# Notebook: a nanobody against a MarR family transcriptional regulator

The target is a DNA-binding MarR family transcriptional regulator from the Terrabacteria group.

Target sequence: MNSFKDDIAYALIQLIKEHRRQADEALKQLGLHAAQEFVLFLLWEEDGLSQSQLAARLKLELPTITKSVQRMERIGLVRRHVDEKDTRISRVYLTEAGRELYEPAMQVWKNLDARICLNMTELEQALFRRLLQQGLANLS

Starting nanobody, numbered straight along the chain rather than by an antibody scheme: QVQLQESGGGLVQAGGSLRLSCAASGSTYIPSLMGWYRQAPGKQREFVAISLRRGTIYAGSVKGRFTISRDNAKNTVYLQMNSLEPEDTAVYYCNVFVQKVWYWGQGTQVTVSA

Backbone model:
């Protein structure tokens, strides 16, 4: 039996697609679209990242990040500032609303993580995490 | 266990105003987030406005026309809807985020006639 559907890659792709779909649906409750929660999470950890740094960390094209940041700015979650020493650099900062949105957004992720792990023992969950990390390292 | 009660929906002509309210009972904690959402016939539920402890967030389609406010003493959130348009016709839902749990109301119908 050698169906493509038996490959680890197929299972991974299906899980990622469903996770993305459900995360996007839940994050709409917070006014977030198209994985904008990652921008929020990165800025929570390190405020004032440039748009280029955000793009690099998320492995996305700069125009894609610019569009996301503009949308988040329009609804009041972030504010952009031109860097004092290099006017070609646009840095992104969380507003107070953006900071307050962190915990609800993180809870969406925690709830999905818990649902993915239903019917898994603690050992299985730890192994699952380790194997995913190893696979990513092998391809990086 | 938090229970939500929406009120204030109804029929109004275009250009008119309505004020929705949603009271949260069953908890002594002040919600960190109280929000309004709407679902028009044949469309997905969409975000309208969110009141955080110190900030507010609005969907672009309602900014400038709708105002969210809250009364923490009553654990109640309000949505003042001005300059209503037929496109605002929908069932409006409130929700709250309290102690890491989301709670949803049953919804209230808002109908805006031409």

Every structure and every gain, loss or tie described here is a computational estimate, not a measurement.

## Trial 1: K100F

Computationally, the binder carrying K100F bound far less favorably than the running best, which stays as it was. Lys100 sits in CDR3 of the binder, where it makes light contact with the target's Glu103 and Gln107. With Phe100 the model settles on no trustworthy pose, so the new contacts cannot be read. A plausible reason is charge: lysine is positive and suits a neighbor like Glu103, while phenylalanine offers it nothing comparable.

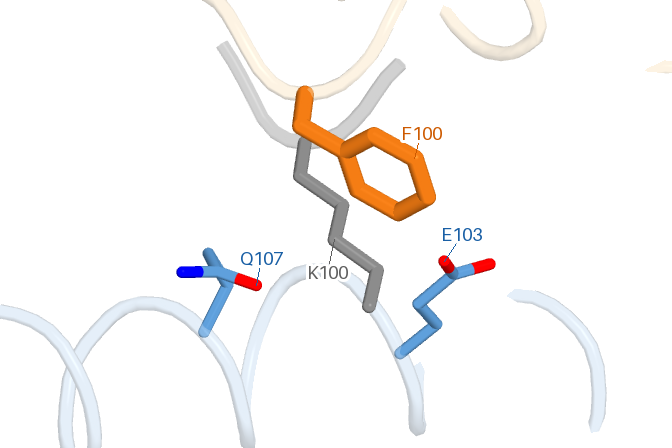
Close-up of K100F, with the old side chain gray, the new one orange and the target's Glu103 and Gln107 blue. In every panel, a dashed line is a polar contact in that particular model; a bond that most other predictions lack is treated as absent in the text.

## Trial 2: Y58H and K100M

It would seem that Y58H and K100M together leave predicted affinity for the target much lower, and neither is carried forward. Tyr58, in CDR2 of the binder, only grazes the target's Ile75, and Lys100 again lies lightly against Glu103 and Gln107. No reliable pose emerges for the pair. Methionine, like phenylalanine before it, removes the positive charge near Glu103, which may contribute, but the trial cannot separate that from the change at position 58.

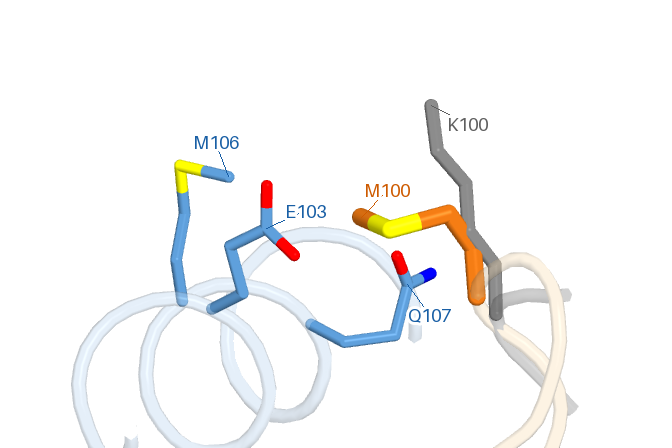
Close-up of K100M, with the target's Glu103, Met106 and Gln107.

## Trial 3: I50L, G55A and I57V

The combination of I50L, G55A and I57V is likely a setback, and the running best is kept. All three positions are in the binder's CDR2. Ile50 rests against the target's Leu30, Gly55 lightly meets Glu100, and Ile57 covers a greasy patch of Ile75, Leu77, Ala97 and Leu101. The modelled pose of the variant is too uncertain to compare. Valine is smaller than isoleucine and may fill the patch less well, though any of the three could be responsible.

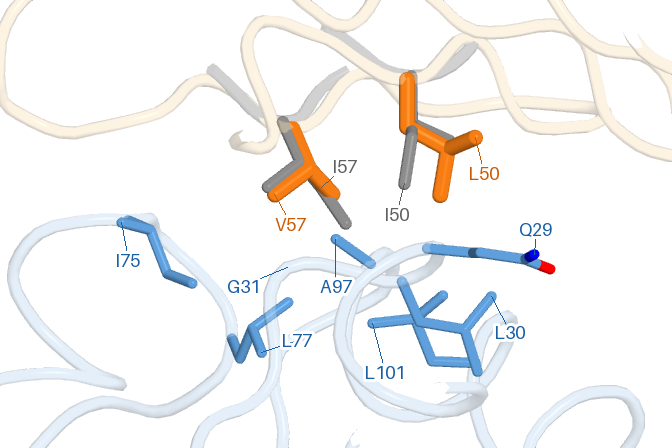
Close-up of I50L and I57V, with the target's Gln29, Leu30, Gly31, Ile75, Leu77, Ala97 and Leu101.

## Trial 4: R54N, I57V and W102N

Computationally, the binder carrying R54N, I57V and W102N bound far less favorably than the running best, which does not change. Arg54 in CDR2 forms salt bridges with the target's Glu96 and Glu100, Ile57 covers the greasy patch, and Trp102 in CDR3 lies on Leu30 and Pro104. The variant gives no dependable pose. Asparagine can replace neither arginine's charge nor tryptophan's broad greasy surface, so both losses are suspects, with no way to apportion the blame.

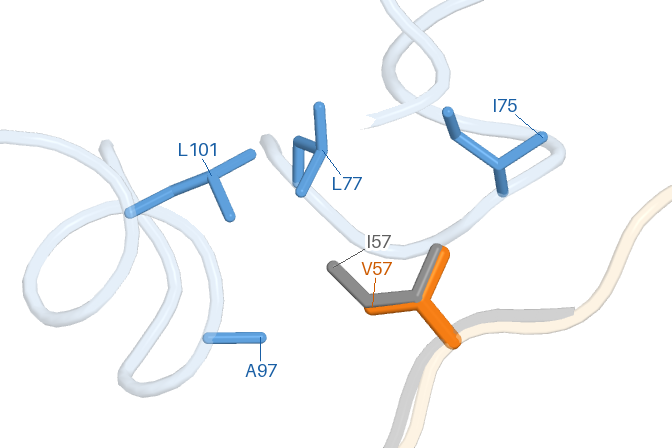
Close-up of I57V, the variant laid onto the earlier design's pose, with the target's Ile75, Leu77, Ala97 and Leu101.

## Trial 5: L52K

It would seem that L52K leaves predicted affinity for the target much lower, so Leu52 stays. This CDR2 residue of the binder sits against the target's Ala97 and Glu100. The lysine version has no pose worth trusting. A positive charge might be expected to please Glu100, so the likelier problem is the loss of a compact greasy side chain beside Ala97.

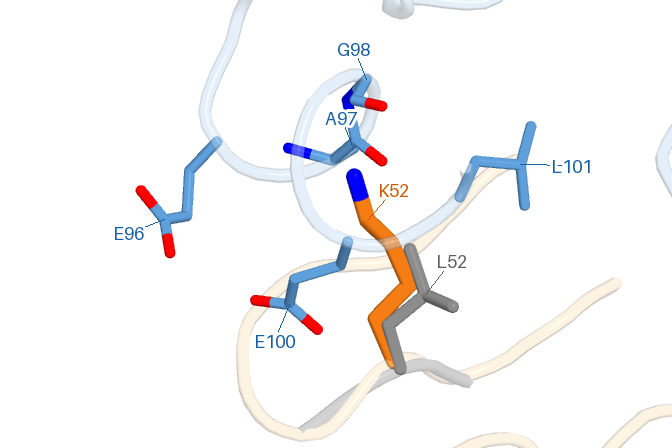
Close-up of L52K, the variant laid onto the earlier design's pose, with the target's Glu96, Ala97, Gly98, Glu100 and Leu101.

## Trial 6: L33W, L52F and F97R

The combination of L33W, L52F and F97R is likely a severe setback, and none of it is carried forward. In the binder, Leu33 of CDR1 touches the target's Pro104, Leu52 of CDR2 touches Ala97 and Glu100, and Phe97 of CDR3 touches Glu103, Pro104 and Gln107. No convincing pose comes back. Two leucines give way to much larger aromatic rings, which may crowd the interface, but the three effects cannot be told apart.

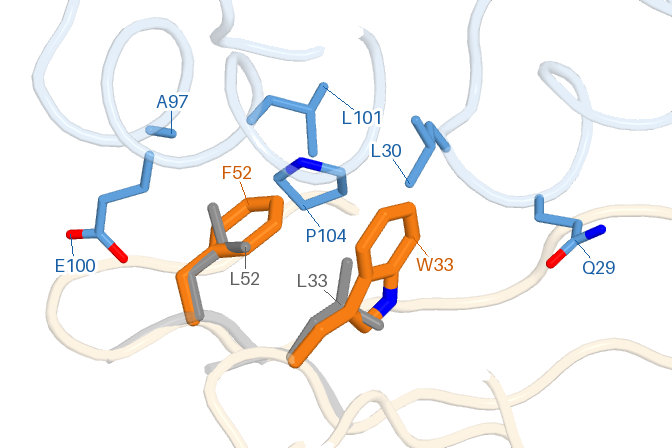
Close-up of L33W and L52F, the variant laid onto the earlier design's pose, with the target's Gln29, Leu30, Ala97, Glu100, Leu101 and Pro104.

## Trial 7: I57F

Computationally, the binder carrying I57F bound unfavorably compared with the running best, which stands. Here position 57 is tested alone. Ile57 of the binder packs among the target's Ile75, Leu77, Ala97 and Leu101, and the phenylalanine version yields no pose clear enough to show what replaces those contacts. Phenylalanine is just as greasy, so its larger size is the more probable difficulty.

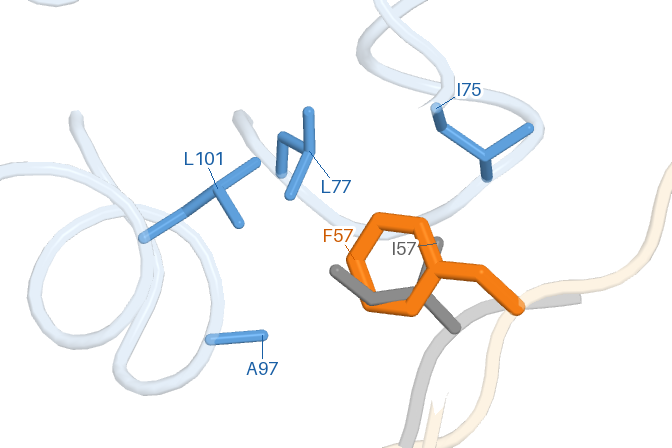
Close-up of I57F, with the target's Ile75, Leu77, Ala97 and Leu101.

## Trial 8: F97L

It would seem that F97L leaves predicted affinity for the target higher, and the leucine version becomes the running best. In CDR3 of the binder, Phe97 lies against the target's Glu103, Pro104 and Gln107, whereas Leu97 keeps only Pro104. The compensation appears elsewhere: Phe47 now reaches Ile75, Ile57 reaches Gly76, and the backbone of Gly55 hydrogen-bonds to Glu100. Perhaps the smaller side chain lets the binder settle more closely around CDR2.

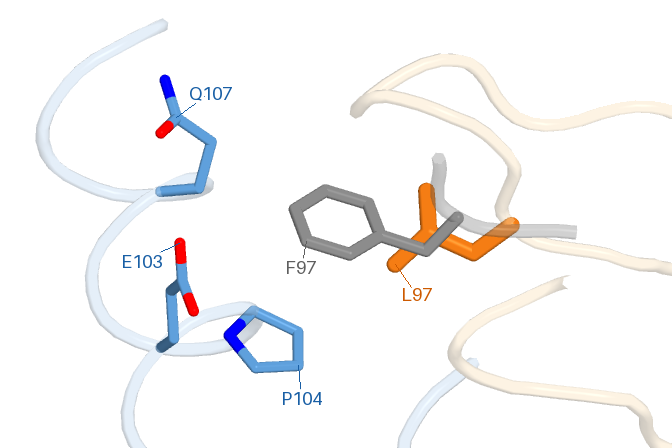
Close-up of F97L, with the target's Glu103, Pro104 and Gln107.

## Trial 9: G55S and W102F

The pair G55S and W102F is likely an improvement, and both are carried forward. In CDR2 of the binder, Gly55 offers only its backbone to the target's Glu100; Ser55 keeps that bond, and its side chain adds hydrogen bonds to Glu100 and to the backbone of Ala97. In CDR3, Trp102 touches Gln29 and Leu30, while Phe102 lies on Gln107 and Val108. Some contacts of Arg53, Arg54 and Ile57 disappear, and Leu33 regains Pro104. Serine's small polar group seems well suited to Glu100, but the pair was not split.

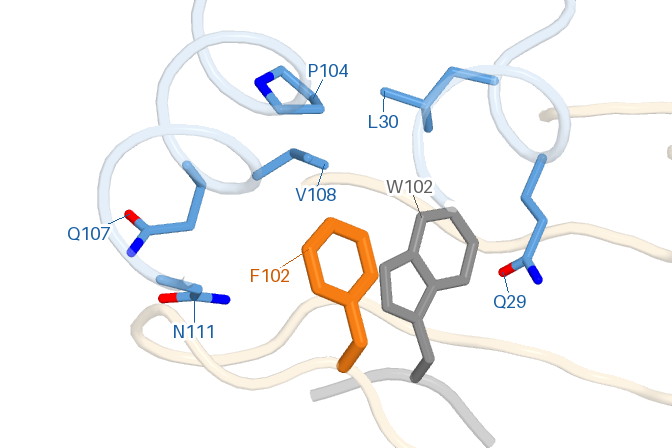
Close-up of W102F, with the target's Gln29, Leu30, Pro104, Gln107, Val108 and Asn111.

## Trial 10: R54Q

Computationally, the binder carrying R54Q bound unfavorably compared with the running best, so Arg54 remains. In the current design the side chain of this CDR2 residue forms a salt bridge with the target's Glu96, and its backbone hydrogen-bonds to Glu100. Gln54 keeps the backbone bond but not the salt bridge. Phe102 also shifts, gaining Gln29 and Leu30 and giving up Gln107. Glutamine is neutral, and the lost charge pairing is the simplest explanation.

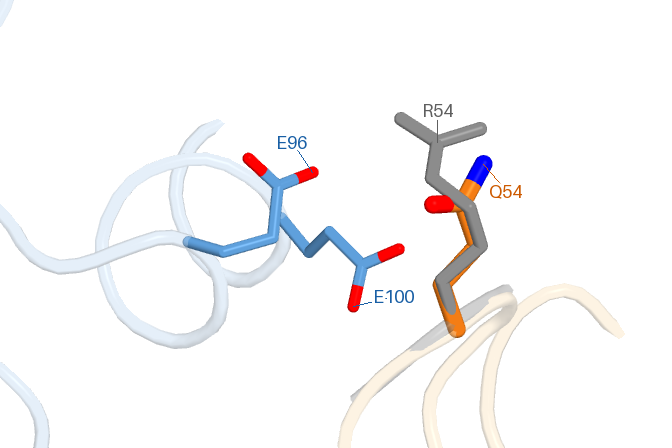
Close-up of R54Q, with the target's Glu96 and Glu100.

## Trial 11: R54S and T56A

It would seem that R54S and T56A together leave predicted affinity for the target about where it was, so the running best is kept. Ser54 also loses the salt bridge with the target's Glu96, yet it retains the backbone bond to Glu100 and adds one from its side chain. That extra bond may offset the missing charge. Thr56, also in the binder's CDR2, only brushes Ala97, and Ala56 has no steady contact at all, which suggests little depends on it.

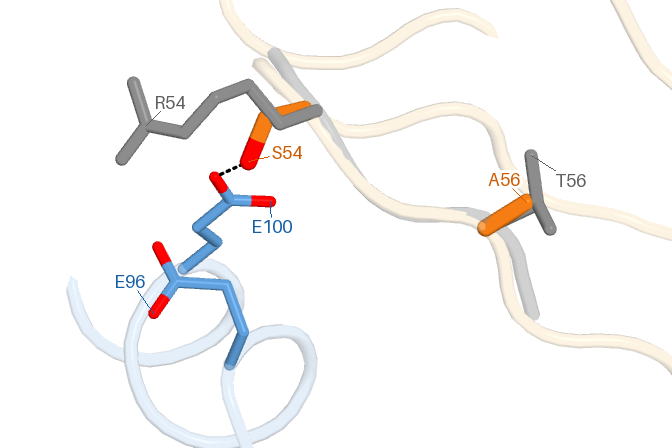
Close-up of R54S and T56A, with the target's Glu96 and Glu100.

## Trial 12: I50N and R54N

The pair I50N and R54N is likely a severe setback, and neither is carried forward. Asn54 behaves much like the serine just tried: the salt bridge to the target's Glu96 goes, while side chain and backbone both hydrogen-bond to Glu100. At position 50 of the binder, greasy packing on Leu30 gives way to a hydrogen bond with that residue's backbone. Polar asparagine beside a greasy leucine is therefore the stronger suspect, although the two substitutions came together.

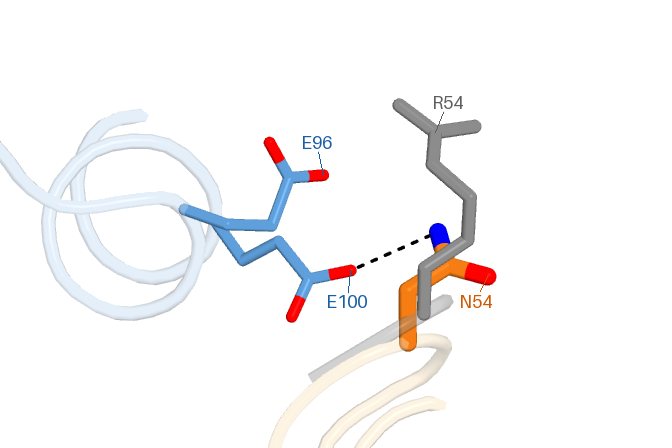
Close-up of R54N, with the target's Glu96 and Glu100.

## Trial 13: Y29F, L97F and V101A

Computationally, the binder carrying Y29F, L97F and V101A bound favorably compared with the running best, and it takes over that role. L97F restores the starting residue in CDR3, and with it contacts to the target's Glu103, Pro104 and Gln107. Position 29 in CDR1 and position 101 in CDR3 have no steady target contact before or after. Since F97L was also predicted to help in an earlier setting, the value of Phe97 seems to depend on its surroundings, and the contacts do not show which of the three substitutions matters.

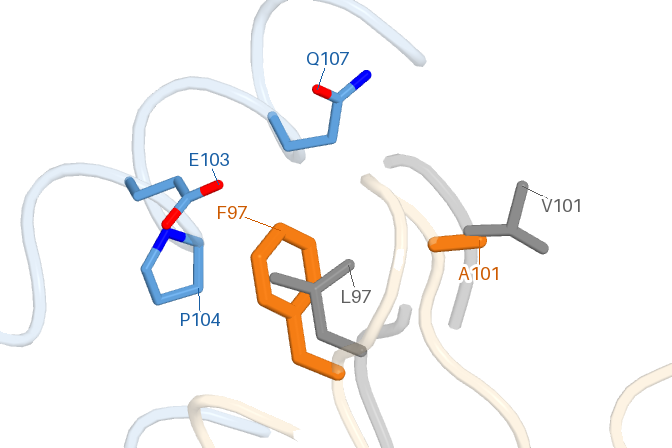
Close-up of L97F and V101A, with the target's Glu103, Pro104 and Gln107.

## Trial 14: L52A and F97S

It would seem that L52A and F97S together leave predicted affinity for the target much lower, and the running best holds. Leu52 of the binder now covers the target's Ala97, Glu100 and Leu101, and Phe97 covers Glu103, Pro104 and Gln107. The variant's pose is too unsure to interpret. Both replacements are much smaller, so lost greasy surface is a reasonable inference, with the shares unknown.

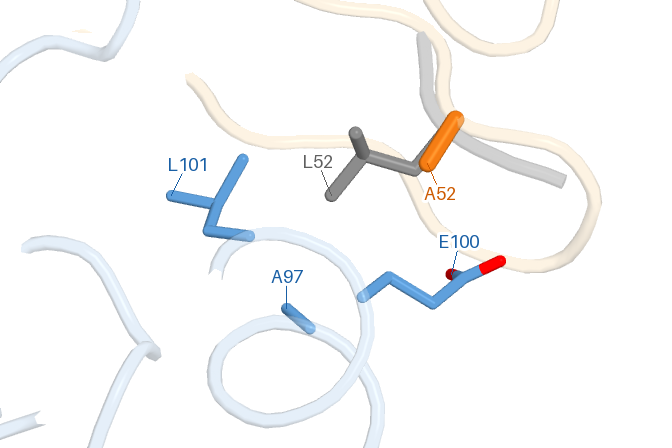
Close-up of L52A, with the target's Ala97, Glu100 and Leu101.

## Trial 15: L52Y

L52Y is likely a severe setback, and Leu52 is retained. This time the pose is readable, and Tyr52 of the binder touches the same target residues as leucine did: Ala97, Glu100 and Leu101. The only listed loss is at a distance, where Phe97 no longer meets Glu103. That seems small beside so large a predicted drop. Tyrosine's extra bulk may strain the fit, but the contacts alone do not explain the result.

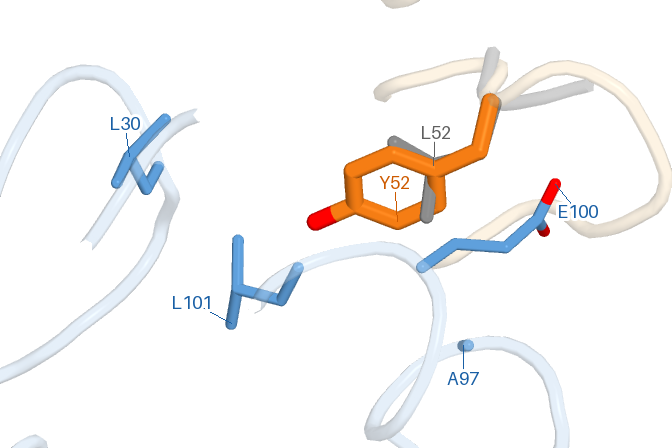
Close-up of L52Y, with the target's Leu30, Ala97, Glu100 and Leu101.

## Trial 16: I50P, F97L and F102L

Computationally, the binder carrying I50P, F97L and F102L bound far less favorably than the running best, which is unchanged. Ile50 packs on the target's Leu30, Phe97 on Glu103, Pro104 and Gln107, and Phe102 on Gln29, Leu30, Pro104 and Val108. No firm pose is available for the variant. Proline restricts the backbone and could disturb CDR2, but the loss of two aromatic rings from CDR3 is tested at the same time.

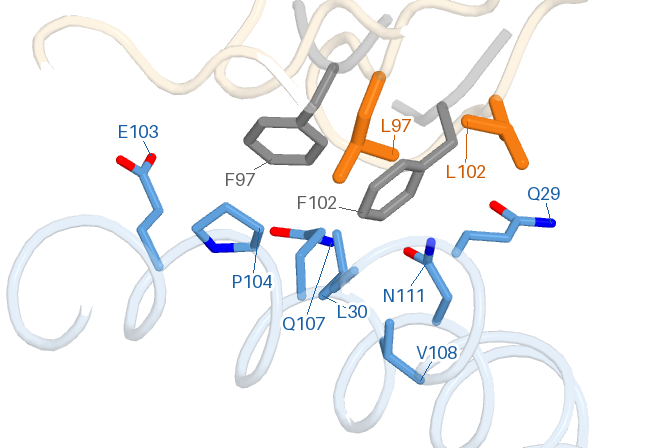
Close-up of F97L and F102L, with the target's Gln29, Leu30, Glu103, Pro104, Gln107, Val108 and Asn111.

## Trial 17: I50S

It would seem that I50S leaves predicted affinity for the target much lower, so Ile50 stays. This trial isolates the position. Ile50 of the binder packs on the target's Leu30, and Ser50 makes no steady contact with the target. Serine is small and polar, a poor substitute for greasy bulk beside a leucine.

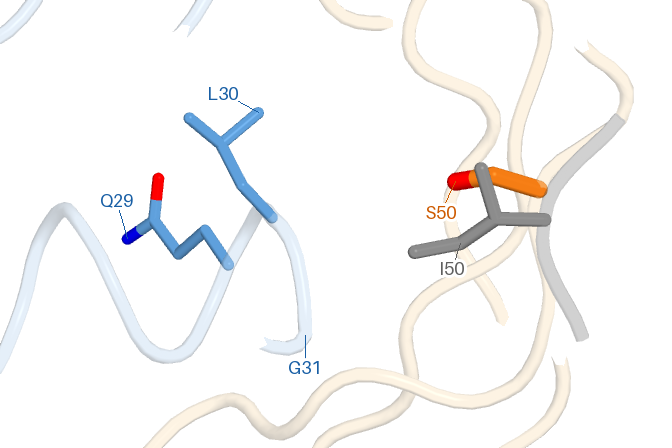
Close-up of I50S, with the target's Gln29, Leu30 and Gly31.

## Trial 18: S32G, S55G and A101V

The combination of S32G, S55G and A101V is likely a setback, and the running best remains. In the binder, Ser55 packs on the target's Ala97 and hydrogen-bonds to Glu100 through side chain and backbone; Gly55 merely skims Glu100. Ser32 of CDR1 gives up a faint contact with Glu103, position 101 touches nothing steadily either way, and Gln44 loses its hydrogen bond to Lys28. The missing serine side chain at 55 is the clearest likely cause, though not an isolated one.

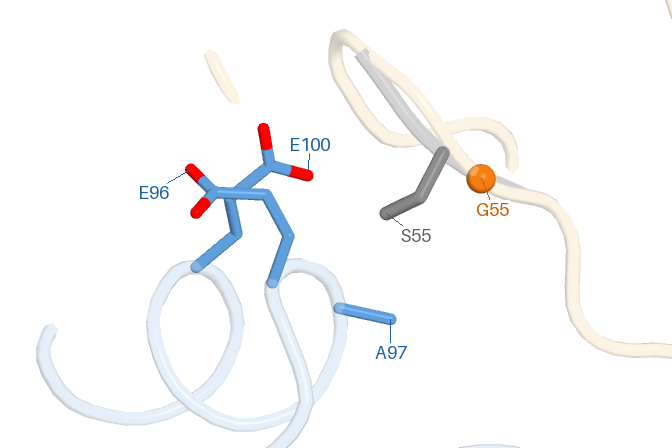
Close-up of S55G, with the target's Glu96, Ala97 and Glu100.

## The final design

The overall best is the design from trial 13, predicted to bind far better than the starting nanobody, with moderate confidence in its modelled interface. It differs from the start by Y29F, G55S, V101A and W102F; position 97 is phenylalanine again.

Final nanobody: QVQLQESGGGLVQAGGSLRLSCAASGSTFIPSLMGWYRQAPGKQREFVAISLRRSTIYAGSVKGRFTISRDNAKNTVYLQMNSLEPEDTAVYYCNVFVQKAFYWGQGTQVTVSA

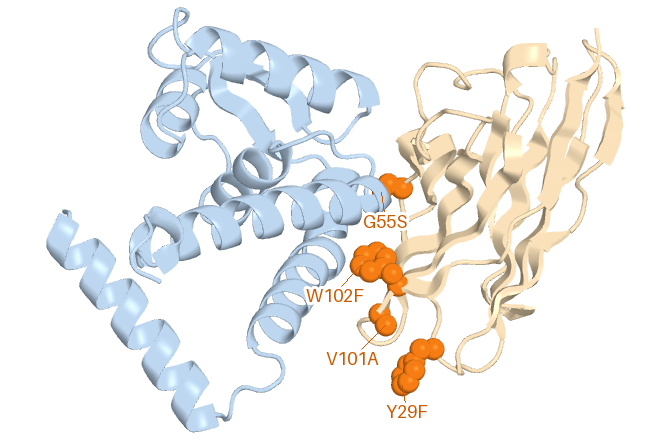
The whole final complex, target pale blue and binder pale orange, with the side chains that differ from the start as orange spheres.

## What this target wants from a binder

The predictions favor a greasy CDR2 core. Position 50 wants isoleucine against the target's Leu30; serine alone is predicted to be very costly. Position 52 wants leucine beside Ala97, Glu100 and Leu101, as lysine and tyrosine each fare badly alone. Position 57 favors isoleucine over phenylalanine, and the groups containing valine also fall behind.

Around that core, the target's Glu96 and Glu100 favor partners that answer their charge or form hydrogen bonds. Arginine at 54 is preferred to glutamine, while serine appears tolerable when paired with T56A. Serine at 55 looks better than glycine in both directions tried, always alongside other changes.

In CDR3, the predictions favor keeping lysine at 100, near Glu103, and an aromatic residue at 102, over Gln29, Leu30, Pro104 and Val108. Phenylalanine at 102 arrived in a winning pair, and the groups with asparagine or leucine there did poorly. Position 97 favors a greasy side chain, but the choice between phenylalanine and leucine depends on context. The gains that came with Y29F and V101A remain unassigned.

What to avoid, on these predictions, is polar or oversized replacements in the CDR2 core, and loss of the positive charge at 100.